# Fitting a minibinder to a BadM/Rrf2 family regulator

The site on this bacterial BadM/Rrf2 family transcriptional regulator posed a problem of mixed chemistry. A helix presented a tryptophan among small hydroxyl groups and long, positively charged side chains, with short strands and a glycine-rich loop alongside. A partner for such a surface had to cover the nonpolar parts without leaving the polar groups cut off from water and unpaired.

Target sequence: MRLTTHSDYALRVLIYLALRPETRVSVAEIATAYDISRSHLTKVVWDLSQGGFITTTRGKAGGMQLARPADRINLGAVLRRTEPGDTLVECFGRSNLCKITPQCRARAIFREAYAAFLAVFDRYTLAELAVRRGGLAEILQLDVQ

Starting minibinder, 63 residues: GYLSEESEKLMMDLIEKLKELKPDEAFDLYDEFDDEYDDDDTPEMDRVMDRIELFLIDYFANQ

Computed backbone of the complex, before any changes:
């Protein structure tokens, strides 16, 4: 089981912004820090903005910021926005398991497992990921430097 | 930052085209423009790209 690239990038964007709460940040800055496509991040940021997690300011002094403090951003809420509702079904590709499996038990089991996975994130906020000490500080040194 | 008259016209022309498209189409057109930008990697073009990206995000988030 894994997050989509879209959700992975969404969490990275939010963590980056959480560690710079007083500045407006560009897509280019984040793309450079993580070595990620600008066009893909632009779509990710758009999704987060629609979800109310990010605000943007246009113009030459513009940029992105968190829409609210990091301790008010629930990680489970982020992932439910950025993950498709049937991600596990897509993991089977073009398979018609539901039509050839008498009771579609595999889909039901994966759906339950995925719900449990997301439920872990309901216990955490973005602020708990954006701690300047420990693992996040190391990731920032590697990715932002 | 400051944009030359030529860069500002390029930016505004692209923005006007993007406004006429559905979000999926607008992001696809931007992706094509971003690919062309790789051939003109100047600080001024960086600022153009930044402003187009913020336009896309803000405009289509409020649709």
């Amino acid at each position: 089981m894994r997050l989509t690239t879209h959700s992975d990038y969404a969490l990275r964007v939010l963590i980056y912004l959480a560690l710079r709460p007083e500045t407006r940040v560009s897509v280019a800055e984040i793309a450079t820090a993580y070595d990620i496509s600008r066009s893909h991040l632009t779509k990710v940021v758009w999704d987060l903005s629609q979800g109310g997690f990010i605000t943007t300011t246009r113009g030459k002094a513009g940029g992105m910021q968190l829409a609210r403090p990091a301790d008010r951003i629930n990680l489970g809420a982020v992932l439910r926005r950025t993950e498709p509702g049937d991600t596990l079904v897509e993991c089977f590709g073009r398979s018609n398991l539901c039509k050839i499996t008498p009771q579609c038990r595999a889909r039901a089991i994966f759906r339950e497992a995925y719900a449990a996975f997301l439920a872990v994130f309901d216990r955490y906020t973005l602020a708990e990921l954006a701690v300047r000490r420990g693992g996040l500080a190391e990731i920032l040194q590697l990715d932002v430097q | 930052g400051y944009l030359s008259e030529e860069s500002e016209k390029l930016m505004m022309d692209l923005i006007e085209k993007l406004k006429e498209l559905k979000p999926d189409e607008a992001f696809d057109l931007y992706d094509e423009f971003d690919d062309e930008y790789d051939d003109d990697d100047t600080p001024e073009m960086d600022r153009v790209m930044d402003r187009i990206e913020l336009f896309l995000i803000d405009y289509f988030a409020n649709q």

All structures and outcomes here were computed from models of the interface, and none was measured.

The starting design met the site with its second and third helices. Binder Pro23, Phe27, Ile57 and Phe60 gathered around target Trp46. Binder Asp46, Asp50 and Glu53 formed salt bridges with target Arg38, while binder Asp58 paired with target Arg58. Each variant was made from, and compared with, the best design up to that point, called the working design.

## A61I

Replacing Ala61, in the loop after the binder's third helix, with isoleucine was strongly disfavored by the calculation. The alanine had rested against target Ser49, but the variant could not be placed reliably on the target. Isoleucine branches next to the backbone and may have been awkward to accommodate, although there were no dependable new contacts to confirm this. The starting design was kept.

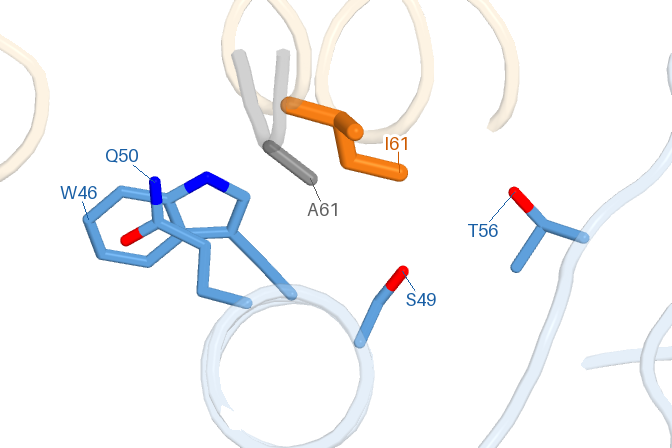
The A61I substitution, with the old side chain in gray, the new one in orange, and target Trp46, Ser49, Gln50 and Thr56 in blue. Dashes in these pictures mark polar contacts in a single prediction; the text counts only contacts that most of the models share.

## F27R+F60I

The calculation strongly disfavored exchanging binder Phe27 for arginine and Phe60 for isoleucine. From the second helix, Phe27 had lain across target Thr42, Lys43 and Trp46. From the third, Phe60 had leaned on the same tryptophan and hydrogen-bonded to it through the backbone. No trustworthy arrangement emerged for the variant. Stripping aromatic surface from the tryptophan and bringing a positive charge near the lysine were both plausible costs, but their shares could not be separated.

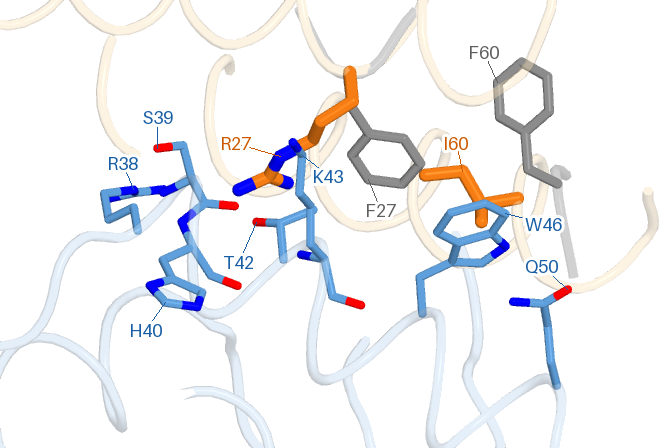
F27R+F60I laid onto the earlier design's pose, with target residues including Thr42, Lys43 and Trp46.

## M49K+A61L

A variant with lysine for binder Met49 and leucine for Ala61 was strongly favored, and it became the working design. Lys49, in the third helix, lay against target Arg38 as the methionine had, presumably using its hydrocarbon stem. Leu61 kept the loop's contact with target Ser49 and extended it to Gln50. Leucine branches farther from the backbone than isoleucine, which may have made its bulk easier to fit.

Elsewhere, binder Asp24 gained a salt bridge to target Lys43, and binder Asp34 a hydrogen bond to the backbone of target Ser39. Binder Leu54 shifted from target Gly62 and Gly63 to Arg58, from which binder Phe55 eased away. Neither substitution could be credited alone.

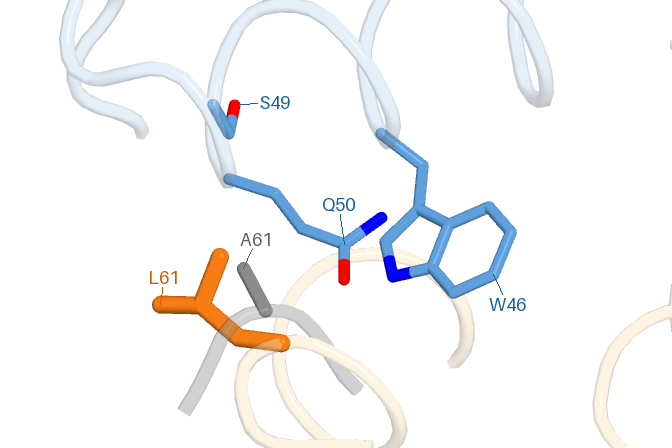
The A61L substitution beside target Trp46, Ser49 and Gln50.

## P23I+L61P

Isoleucine in place of binder Pro23, together with proline in place of Leu61, left the calculation essentially indifferent. Ile23 maintained the second helix's contact with target Trp46. Pro61 only grazed target Trp46 and Gln50, giving up the leucine's closer fit, while binder Asp58 gained a hydrogen bond to target Thr56. Either the leucine's contacts mattered little or gains offset their loss. Neither substitution was carried forward.

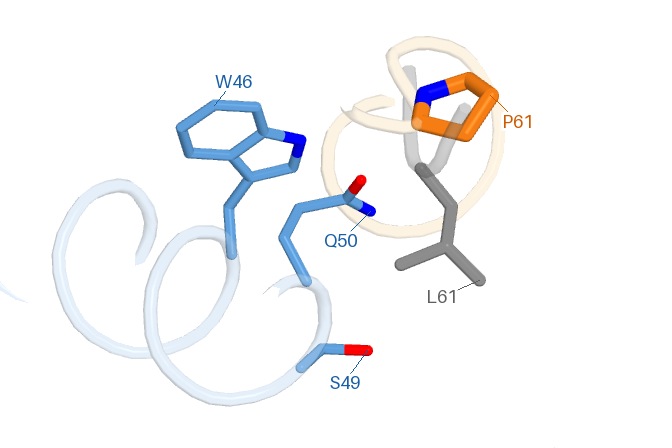
The L61P substitution with target Trp46, Ser49 and Gln50.

## F55L

Changing Phe55 to leucine in the binder's third helix was strongly disfavored. The ring had merely brushed target Arg58, and the leucine made no persistent contact with the target. So small a loss did not explain so large a penalty. The phenylalanine may have supported the binder's own structure, and it was retained.

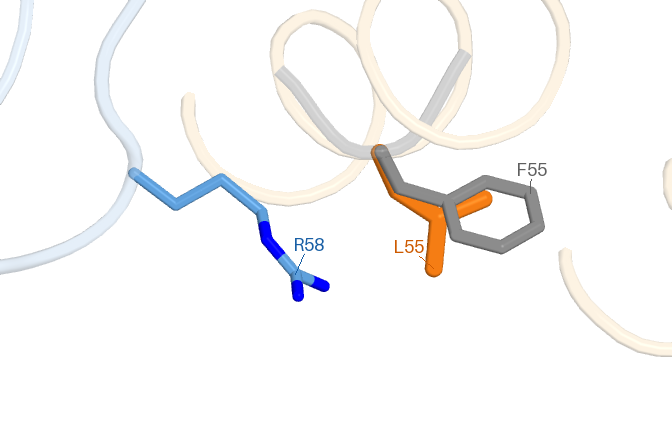
The F55L substitution and target Arg58.

## D31E

Lengthening binder Asp31 to glutamate was neither favored nor disfavored. The aspartate, in the second helix, had both touched and hydrogen-bonded to target Ser39. Glutamate stayed against the serine but reached target His40 for its hydrogen bond. Trading one polar partner for another appeared to be an even exchange, and Asp31 stayed.

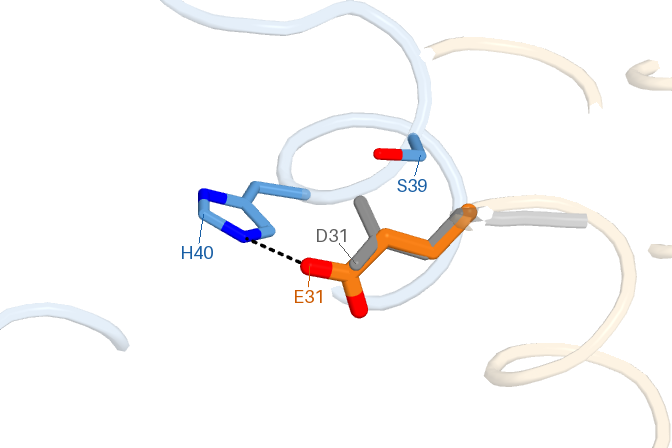
The D31E substitution with target Ser39 and His40.

## D46S

The calculation favored serine over Asp46 in the binder's third helix, and the substitution entered the working design. The salt bridge to target Arg38 gave way to hydrogen bonds with the same residue, involving both side chain and backbone. Binder Asp50 and Glu53 already offered that arginine negative charge. A small neutral hydroxyl may therefore have served it with less crowding of like charges and a lower cost of shedding water.

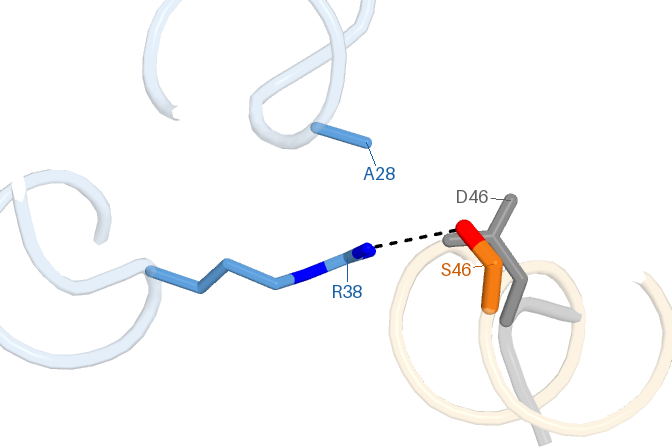
The D46S substitution near target Ala28 and Arg38.

## E53D

Shortening binder Glu53 to aspartate was strongly disfavored. From the third helix, the glutamate had fitted against target Val27, Arg38 and Thr42 while forming a salt bridge with the arginine. Aspartate preserved the bridge and the valine contact, and it hydrogen-bonded to the threonine, but its close packing against the arginine and threonine was gone.

Binder Ser46 also lost its backbone hydrogen bond with target Arg38, and contacts shifted at binder Asp31, Leu54 and Leu61. Since the charge was unchanged, the extra methylene of glutamate probably supplied packing and spacing on which its neighbors depended.

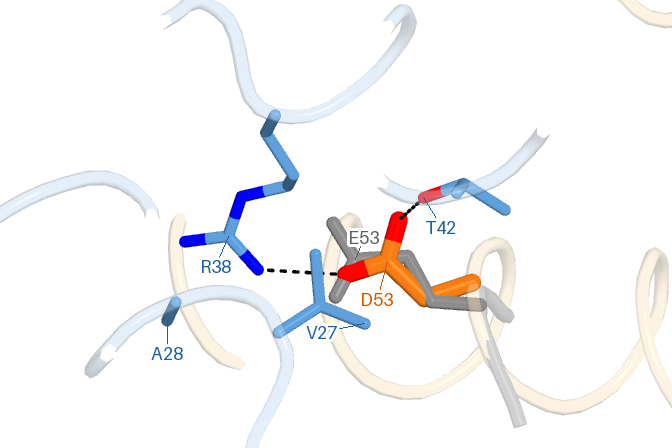
The E53D substitution among target Val27, Ala28, Arg38 and Thr42.

## D31E alongside binder Ser46

Glutamate at binder position 31, now introduced into the design carrying Ser46, again made no appreciable difference to the calculation. It remained against target Ser39 but lost the aspartate's hydrogen bond, this time without gaining one to target His40. That bond to the serine thus seemed to contribute little. The working design was unchanged.

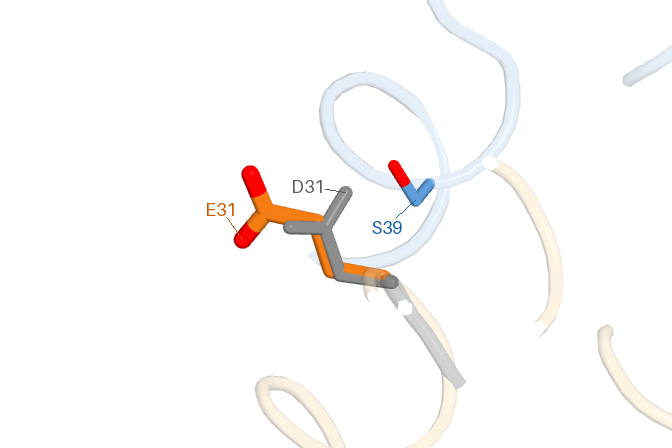
The D31E substitution next to target Ser39.

## D34V+L54K

Valine for binder Asp34, combined with lysine for Leu54, was heavily disfavored by the calculation. Val34, in the second helix, still touched target Ser39 but could not reproduce the aspartate's hydrogen bonds to its backbone and side chain. In the working design, Leu54 of the third helix had nestled against target Arg58, Gly62 and Gly63, whereas the lysine only skimmed target Gly59, possibly repelled by the arginine.

Binder Leu61 gained contact with target Trp46, but binder Glu53 left target Val27, and the backbone hydrogen bond between binder Ser46 and target Arg38 disappeared. Either substitution could have been responsible, and both were dropped.

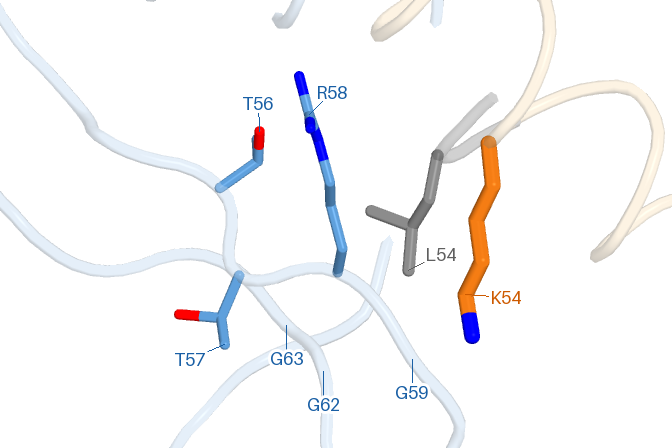
The L54K substitution with target Thr56, Thr57, Arg58, Gly59, Gly62 and Gly63.

## F55N+L56F

The calculation strongly disfavored placing asparagine at binder position 55 and phenylalanine at position 56. In the third helix, Phe55 had made glancing contact with target Arg58, and its neighbor Leu56 had sat against target Thr42. The variant yielded no credible model of the complex, so this pair alone could not show whether removing one ring or adding the other did the harm.

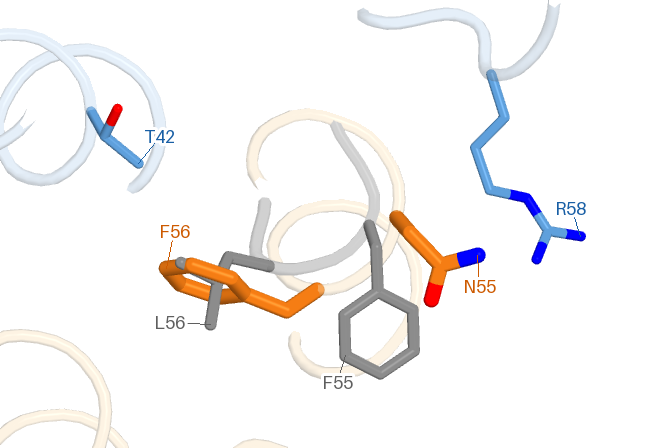
F55N+L56F with target Thr42 and Arg58.

## D58E

Glutamate at binder position 58 fared about as well as the original aspartate. Both lay along target Arg58 from the third helix and formed a salt bridge with it, and the longer side chain added a hydrogen bond to target Thr56. A flexible arginine on a loop could presumably meet an acid of either length. The added bond brought no clear benefit, and binder Asp58 was kept.

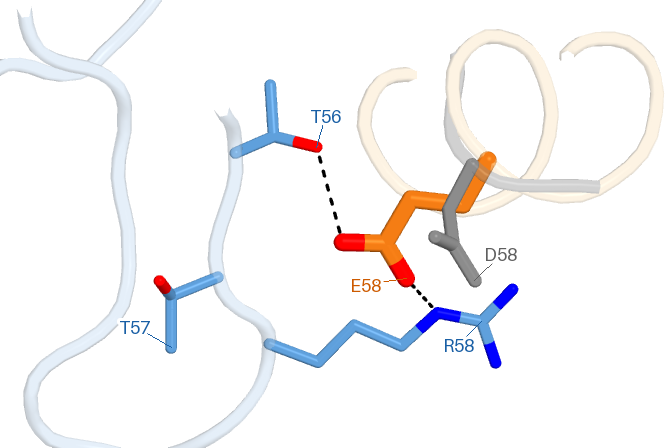
The D58E substitution beside target Thr56, Thr57 and Arg58.

## I57S+F60Y

Converting Ile57 to serine and Phe60 to tyrosine, both in the binder's third helix, was strongly disfavored. Ile57 had occupied a patch formed by target Thr42, Val45, Trp46 and Thr56, with binder Phe60 flanking the tryptophan. The variant's position on the target was left uncertain. A small polar serine would be expected to cover that patch poorly, though the tyrosine's added hydroxyl could also have contributed.

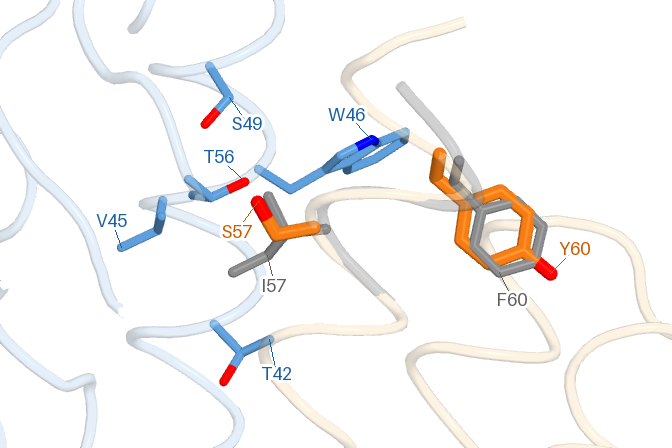
I57S+F60Y superimposed on the earlier design's pose, with target Thr42, Val45, Trp46, Ser49 and Thr56.

## L56F

On its own, phenylalanine for binder Leu56 was strongly disfavored by the calculation. The leucine had rested on target Thr42, and with the ring in its place no reliable complex was predicted. The space probably could not take a large, rigid side chain. This substitution would have sufficed to account for the F55N+L56F result, which left the asparagine's effect unknown.

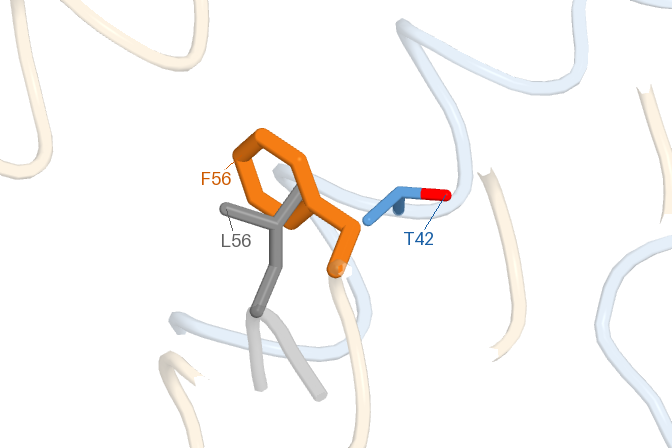
The L56F substitution and target Thr42.

## Y30N+S46D

Asparagine for binder Tyr30, paired with a return from Ser46 to aspartate, was heavily disfavored. The tyrosine in the second helix had covered target Ser39, which the shorter asparagine scarcely reached. Binder Asp46 again formed a salt bridge with target Arg38 in place of the serine's hydrogen bonds. Target Lys43 switched from binder Asp24 to Asp28, and binder Asp34 lost its bond to the backbone of target Ser39. Undoing the favored D46S probably explained part of the penalty, and losing the ring may have added to it.

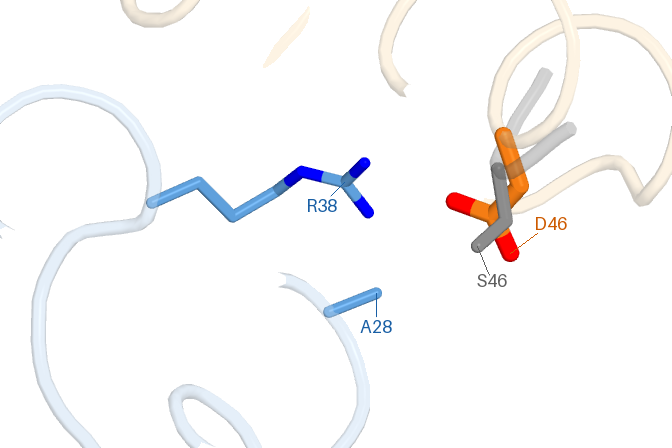
The S46D substitution near target Ala28 and Arg38.

## P23V+L56Q

The calculation favored valine for binder Pro23 together with glutamine for Leu56, and both joined the working design. Val23 touched target Trp46 as the proline had, while binder Gln56 made only faint contact with target Thr42, less than the leucine. These contacts did not explain the gain. Valine may have suited the second helix or the tryptophan better, or a flexible polar side chain may have been more comfortable at position 56, but neither was tested alone.

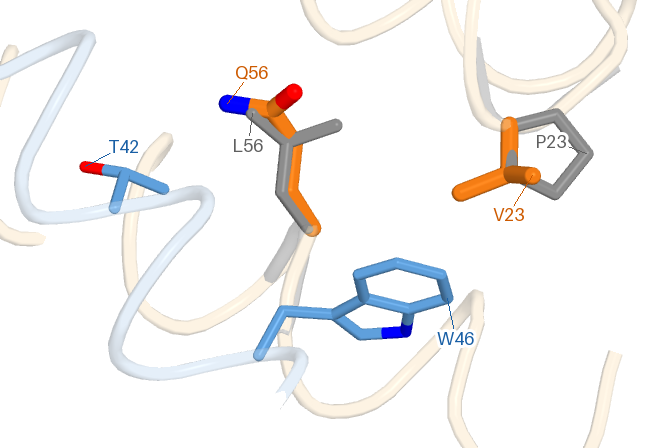
P23V+L56Q with target Thr42 and Trp46.

## The resulting design and the demands of the site

The best design carried P23V+D46S+M49K+L56Q+A61L. It was strongly favored over the starting design, and its interface was predicted with confidence.

Final sequence: GYLSEESEKLMMDLIEKLKELKVDEAFDLYDEFDDEYDDDDTPEMSRVKDRIELFQIDYFLNQ

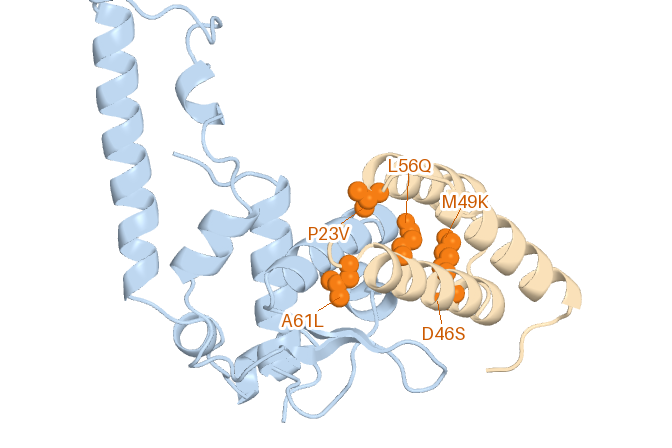
The whole final complex, with the target in pale blue, the binder in pale orange, and side chains that differ from the start as orange spheres.

The predictions favored a nonpolar cluster around target Trp46, built from binder Phe27, Ile57 and Phe60 with a compact nonpolar residue at position 23. At target Arg38 they favored the full reach of binder Glu53 and a neutral serine at binder position 46, with Asp50 and Lys49 alongside. Target Ser39 was met by binder Tyr30, Asp31 and Asp34, and target Lys43 by binder Asp24. Toward target Arg58, the preferred designs kept binder Leu54, Phe55 and an acid at position 58. Either acid served at binder positions 31 and 58.

The clearest things to avoid in the binder, each strongly disfavored on its own, were aspartate at 53, leucine at 55, phenylalanine at 56 and isoleucine at 61. On the weaker evidence of paired substitutions, the predictions also favored keeping charged or small polar residues out of the tryptophan cluster, preserving the ring and hydrogen bonds at target Ser39, and keeping lysine out of binder position 54.